Designing a minibinder against shikimate kinase

Target, shikimate kinase: MSGNAGKSNLILVGFMGTGKSTVSRMLSESLGWPRFDTDEEVERRSGKTISELFAEEGESSFRDWESRALADVLSGTNRIVATGGGAVLREENRRVMRLGGWIVALTADKESLIRRVTAGNADGTRPLLAGDAEARVASLLETRKHAYDFAHAVIDTSRLSPADVADLLQRWLR

Starting binder: MSIIDLQFEIATLMMALAKRHGIIINVYKALKGMDLEKYKKRYSGNEEVVSLLERLYEAAKQYREKVASQ

Predicted starting complex, target first:
């Protein structure tokens, strides 16, 4: 596989803990393609953290910023785009992604995701994981079990490091 | 084949089905225990799709066997 994706954007979707941010950085470094993260773009464009946006303007406002950032980023080409886990929930965002490039879902089994997310939230700083993080992750996984089914391809990260995933995608994109 | 090599082949086949033929199949979810004959019958008029499906089924089977042996 080669070349085809080199003329279009690569869009990473998936649940938290699947490595989208790390994999996207590695791909950008190895390919020399610009990297964008929609959560970072929202923060840059709004001048607020995501937490501040939720608290001060509500989730609907955050989702509006998210949709605008996504559309703007995907108007370009040859970009590595990491998306926030909930960006896929709006049909308009899915349509923009289908038009904007190759959509790859990063997945992992429930146990792997709970382990990774719980390790990353040991001090309880993530709002969605307050309290019993394992139960909250399991509940959110169930709610989103079909959210990434629209992707063109899927990579199971349960047994792969972020470097392994980046190497796989790099081989595909060349 | 290694796990990463199998996933590379699976991703390549999934992307070919999606981009060339508009067929979205997640072998890690929707094709667990895949009824290959049902899919072959559904797409019997398109030999390329049938070939891609057969290759995808075999790669997915090898992947599951490899994972189970670890």
């Amino acid at each position: 596989m080669s070349g085809n994706a080199g003329k279009s954007n690569l869009i990473l979707v998936g649940f938290m803990g699947t490595g989208k941010s790390t994999v996207s950085r590695m791909l950008s470094e190895s390919l020399g393609w610009p990297r964008f993260d929609t959560d970072e773009e929202v923060e840059r464009r709004s001048g607020k953290t995501i937490s501040e946006l939720f608290a001060e303007e509500g989730e609907s406002s955050f989702r509006d910023w998210e949709s605008r950032a996504l559309a703007d980023v995907l108007s370009g080409t040859n970009r590595i785009v990491a998306t926030g886990g909930g960006a896929v929930l709006r049909e308009e965002n899915r349509r923009v992604m289908r038009l904007g490039g190759w959509i790859v879902a990063l997945t992992a089994d429930k146990e792997s995701l709970i382990r990774r997310v719980t390790a990353g939230n040991a001090d309880g700083t993530r709002p969605l994981l307050a309290g019993d993080a394992e139960a909250r992750v399991a509940s959110l996984l169930e709610t989103r079990k079909h959210a990434y089914d629209f992707a063109h391809a899927v990579i199971d990260t349960s047994r792969l490091s972020p470097a392994d995933v980046a190497d796989l995608l790099q081989r595909w994109l060349r | 084949m290694s796990i990463i090599d199998l996933q590379f082949e699976i991703a390549t086949l999934m992307m070919a089905l999606a981009k060339r033929h508009g067929i979205i199949i997640n072998v890690y979810k929707a094709l667990k225990g895949m009824d290959l004959e049902k899919y072959k019958k559904r797409y019997s008029g398109n030999e390329e799709v049938v070939s891609l499906l057969e290759r995808l089924y075999e790669a997915a089977k090898q992947y599951r066997e490899k994972v189970a042996s670890q």

Every structure and outcome here is a computed prediction, and no affinity has been measured.

1. The starting binder is our first parent, and its M14, on helix 1, rests against target A153 and V154. How would you rate M14Y? Very harmful to binding, most likely. The mutant has no reliable modelled pose, perhaps because a rigid ring cannot fit where flexible methionine does.

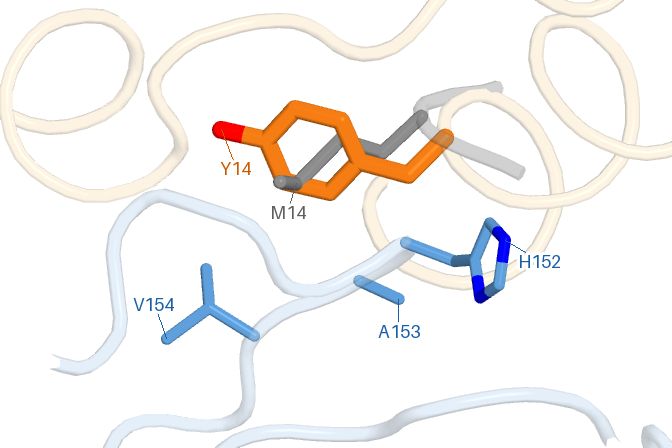
M14Y near target H152, A153 and V154, with the old side chain gray, the new one orange and the target blue. Each close-up shows one of several predicted models, with close polar atoms joined by dashes; the text counts only contacts that most of the models share.

2. Would you keep or drop K19Q/I24E/V27P? Binder K19 hydrogen-bonds to the target's G101 backbone and touches W102 and H152, loop residue I24 also meets H152, and V27 on helix 2 has no lasting partner. Keep it: predicted binding improves, and this becomes the parent. The pose shifts, with Q19 hydrogen-bonding to the target's A5 backbone, E24 to H152 and binder N26 to D149, while M14 loses its contacts. P27 settles against target A151, A153 and V154. The added hydrogen bonds and packing plausibly help, but no single mutation can take the credit.

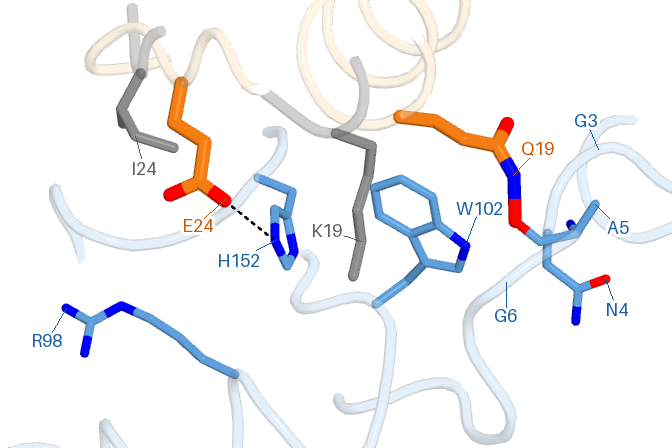
K19Q and I24E near target A5, W102 and H152.

3. On helix 1, I4 touches target D164 and L168, Q7 hydrogen-bonds to the D156 backbone, and M15 lies against W102 and W172. Does I4S/Q7D/M15I damage binding or spare it? Predicted binding suffers badly, and no dependable pose emerges. Lost nonpolar packing or an acid beside target D156 could be responsible.

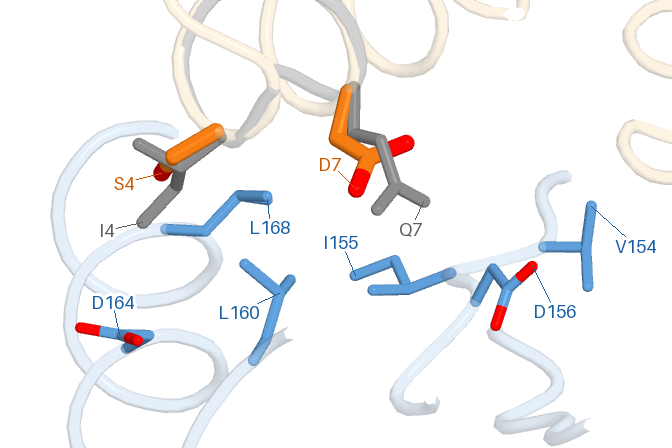
Q7D and I4S laid onto the parent's pose, near target D156, D164 and L168.

4. Does T12I/Q19K/Q70E strengthen binding? Binder T12 grazes target W172, Q19 contacts A5 and W102, and terminal Q70 brushes R159. No, predicted binding gets weaker. I12 still only grazes W172, and K19 keeps W102 but loses the hydrogen bond to A5. E70 gains a salt bridge with target R159, so the contacts give no clear explanation.

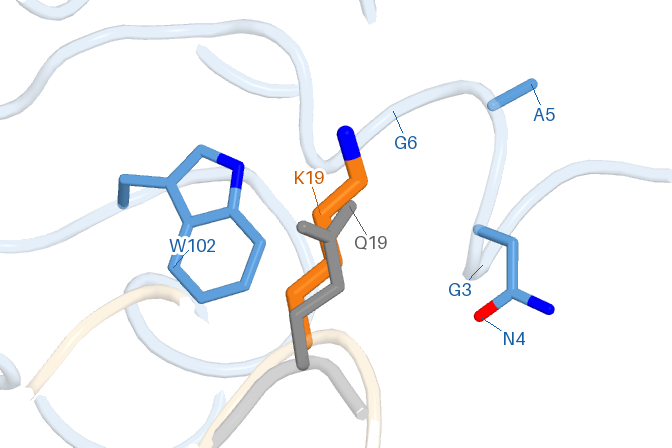
Q19K near target A5 and W102.

5. Y28, on helix 2, spreads across target A105, T107, Y148, D149 and V154. What would you anticipate from Y28R? A decline in predicted binding. R28 forms a salt bridge with target D149 and a hydrogen bond to H146, but gives up the broad packing. This patch seems to value nonpolar coverage above a charge pair.

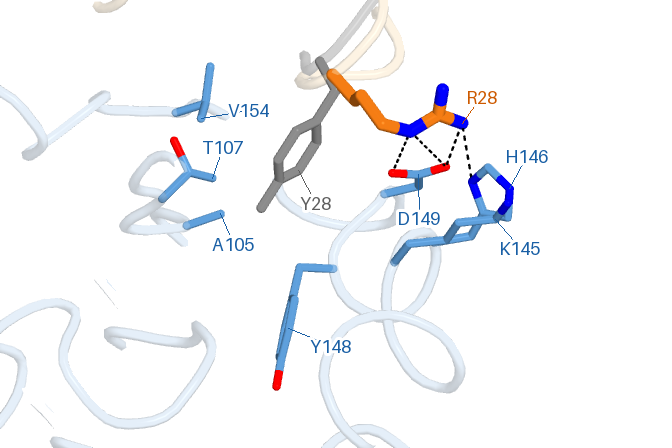
Y28R near target H146, Y148, D149 and V154.

6. A11, on helix 1, hardly reaches target A153. How would you rate A11V? Beneficial to binding, most likely, and this mutant becomes the parent. V11 nestles against target A153, I155 and L168, so its two extra methyl groups probably fill a hydrophobic gap.

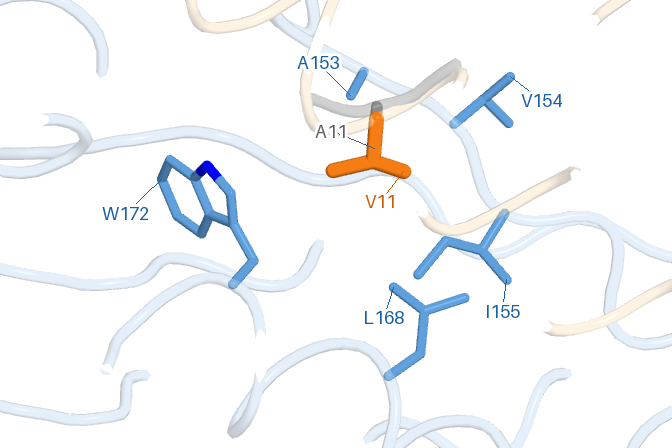
A11V near target A153, I155 and L168.

7. Is Q7D/Y28I/A30T one to keep or drop? Binder Q7 hydrogen-bonds to the target's D156 backbone, Y28 covers the patch around Y148, and A30 makes no regular contact. Drop it: predicted binding falls sharply. D7 loses the hydrogen bond, I28 retains target T107, Y148 and V154, and T30 finds no partner. Suspicion falls on Q7D, shared with mutant 3, since aspartate lacks glutamine's hydrogen-bond donor and may be repelled by D156.

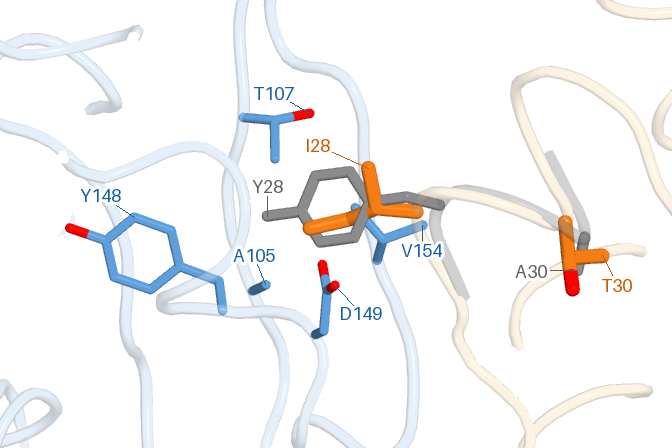
Y28I and A30T near target T107, Y148 and V154.

8. Binder D5 forms a salt bridge with target R171, M15 touches W102, H152 and W172, and Q70 skims R159. Is binding damaged or spared by D5T/M15W/Q70R? It is predicted to suffer greatly. T5 and R70 hold no contact, while W15 keeps both target tryptophans but loses H152. Its bulk may unseat helix 1, as binder V11 also loses target L168, though the three effects cannot be separated.

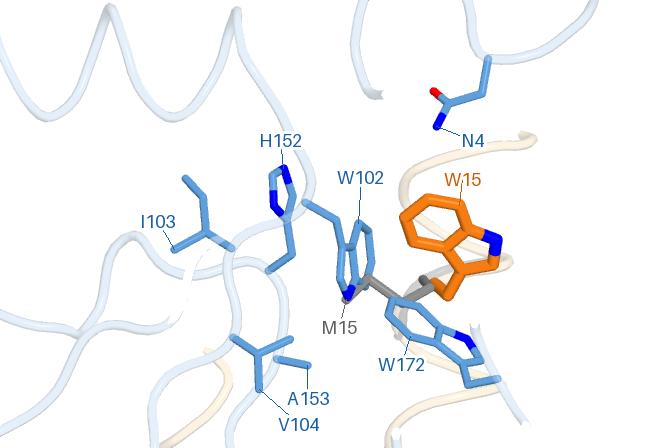
M15W near target W102, H152 and W172.

9. F8, on helix 1, sits against target L168, R171 and W172. Does F8Y strengthen binding? No, predicted binding stays about the same, and the parent stands. Y8 keeps all three partners, suggesting that the ring does the work and the hydroxyl adds little.

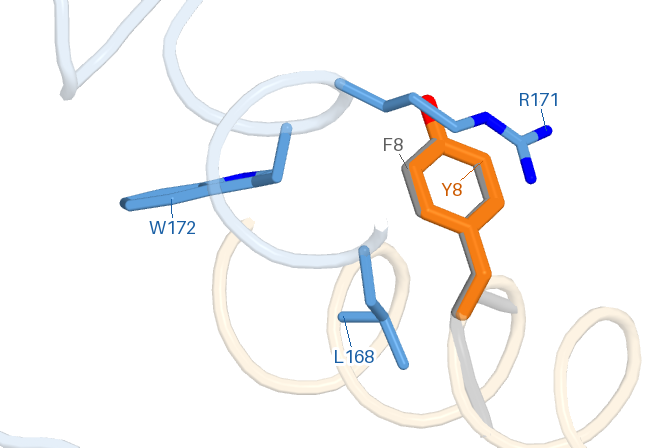
F8Y near target L168, R171 and W172.

10. What would you expect of E24Y/P27D/L31N? Binder E24 hydrogen-bonds to target H152, P27 touches A151, A153 and V154, and L31 on helix 2 also meets V154. Expect a decline in binding. Y24 lies against target R98 and H152 without the hydrogen bond, and both D27 and N31 lose contact. Polar side chains probably suit this nonpolar stretch of the target poorly.

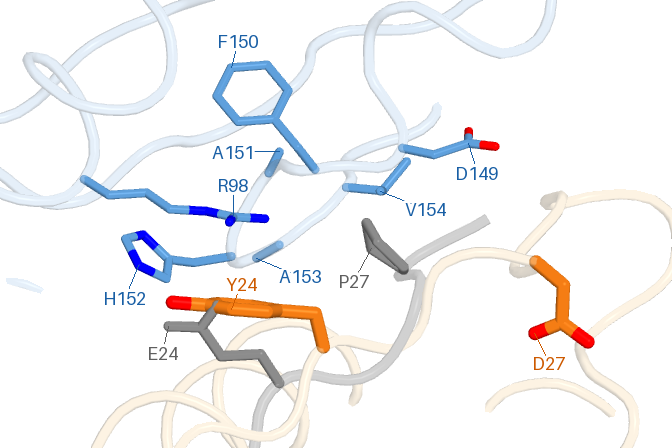
E24Y and P27D near target R98, H152, A153 and V154.

11. Binder D5 pairs with target R171, while loop residues E24 and N26 hydrogen-bond to target H152 and D149. How does D5E/E24I/N26L rate? Harmful to binding, most likely. E5 preserves the salt bridge, and I24 and L26 still touch their partners, but neither side chain can hydrogen-bond. Losing those two bonds is a plausible cause.

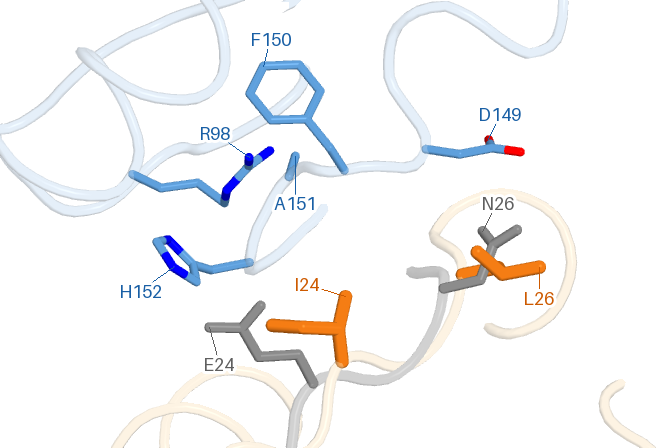
E24I and N26L near target D149 and H152.

12. Would you keep or drop I4M/Q7W/T12V? Binder I4 rests on target D164 and L168, Q7 hydrogen-bonds to the D156 backbone, and T12 just reaches W172. Drop it: predicted binding is far worse, with no trustworthy pose. Tryptophan may be too large for glutamine's place, although the other mutations could contribute.

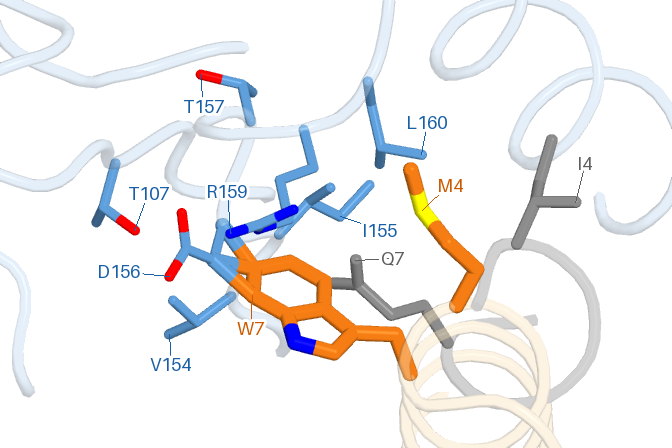
Q7W and I4M near target I155, D156 and L160.

13. Return to binder F8, whose ring meets target L168, R171 and W172. Does F8I damage binding or spare it? Predicted binding suffers. I8 keeps L168 and R171 but no longer reaches W172. Since tyrosine is tolerated here, the position appears to need an aromatic ring against that tryptophan.

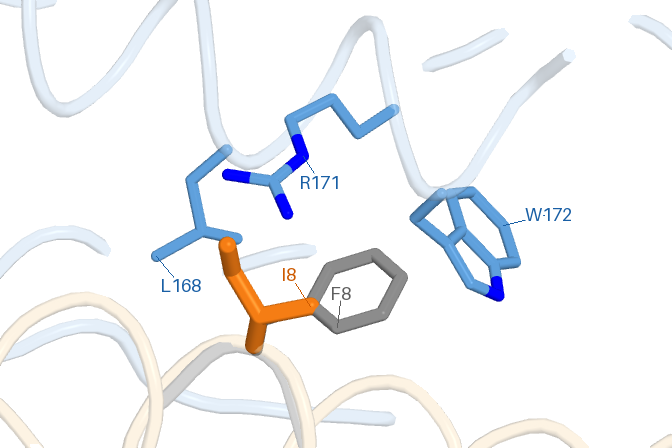
F8I near target L168, R171 and W172.

14. Does T12I/N26D/Y28R strengthen binding? Binder T12 grazes target W172, N26 hydrogen-bonds to D149, and Y28 covers the patch from A105 to V154. No, predicted binding gets much weaker. I12 now leans on W172, but D26 puts a negative charge beside target D149, and R28 again abandons most of the patch while hydrogen-bonding to H146. Repulsion may compound the cost seen with Y28R alone.

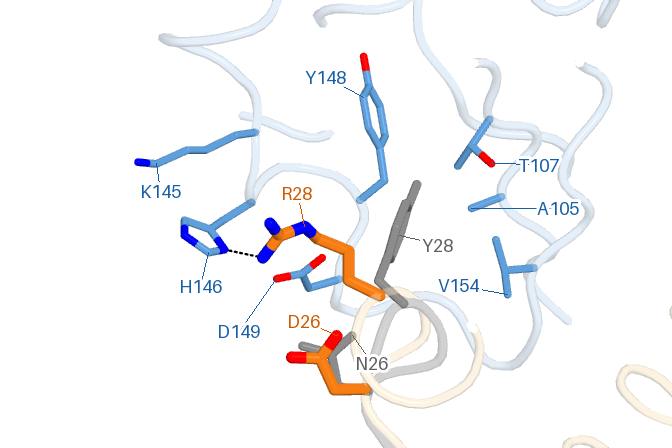
Y28R and N26D near target H146, Y148 and D149.

15. In the current parent, I4 touches target D164 and L168, Q19 touches G3 and W102, and Y28 occupies its usual patch. What would you anticipate from I4A/Q19K/Y28I? Essentially no change in predicted binding, so the parent stays. A4 only brushes target L160 and L168, K19 keeps W102, and I28 holds Y148 and V154. These positions seem forgiving, which adds to the suspicion of Q7D in mutants 3 and 7.

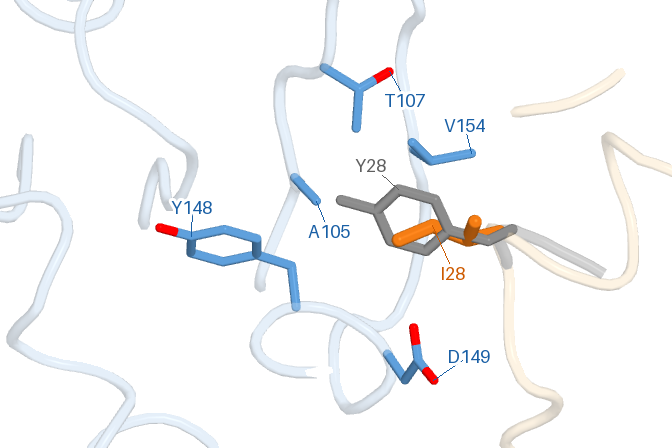
Y28I near target Y148 and V154.

16. Binder D5 makes its salt bridge with target R171. How would you rate the charge reversal D5R? Neutral for binding, most likely. R5 has no persistent partner, so the bridge appears dispensable, perhaps because water competes well for both charges.

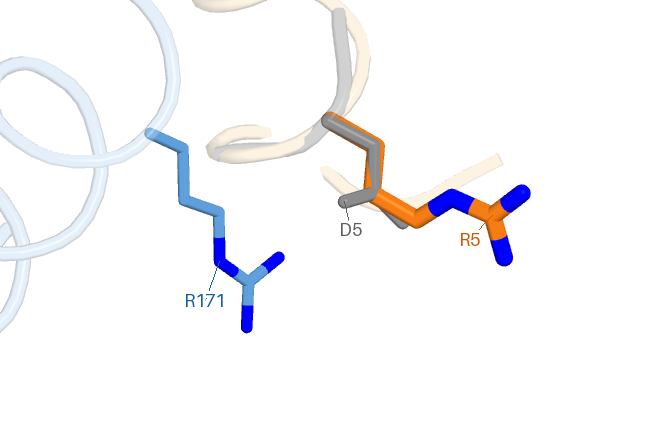
D5R near target R171.

17. Binder Y28 contacts target A105, T107, Y148, D149 and V154. Would you keep or drop Y28M? Either would do: predicted binding barely shifts, and the parent is retained. M28 reaches all of these but A105. Taken with isoleucine and arginine, this suggests that the site wants a hydrophobic side chain, aromatic or not.

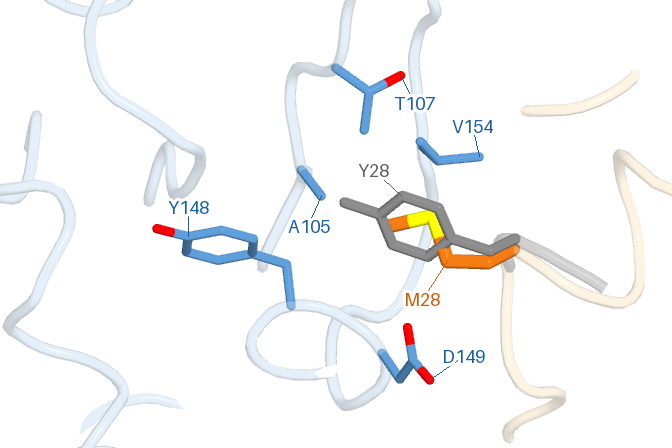
Y28M near target T107, Y148, D149 and V154.

The best design is mutant 6, which carries A11V/K19Q/I24E/V27P and is predicted to bind far better than the starting binder.

Its sequence: MSIIDLQFEIVTLMMALAQRHGIEINPYKALKGMDLEKYKKRYSGNEEVVSLLERLYEAAKQYREKVASQ

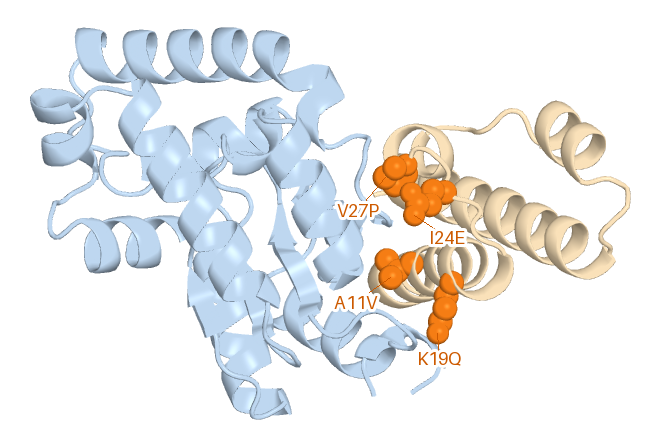
The final complex, with the target pale blue, the binder pale orange and the side chains that differ from the start as orange spheres.

What does this target want from a binder? The predictions favor nonpolar packing from two helices. On helix 1, that means an aromatic ring at position 8 against target L168, R171 and W172, and valine at 11 against A153, I155 and L168. On helix 2, it means a hydrophobic residue at 28 against target Y148 and V154. Binder M15, P27 and L31 also seem worth preserving, though they are only changed alongside other mutations.

With the same caveat, the predictions favor three hydrogen bonds: binder Q7 to the target's D156 backbone, E24 to H152 and N26 to D149. Positions 4, 5 and 19 look more tolerant, and salt bridges appear to offer little. The changes to avoid are arginine at 28, tyrosine at 14 and, less certainly, tryptophan at 7 or 15, polar residues at 27 and 31, and acids facing target D149 or D156.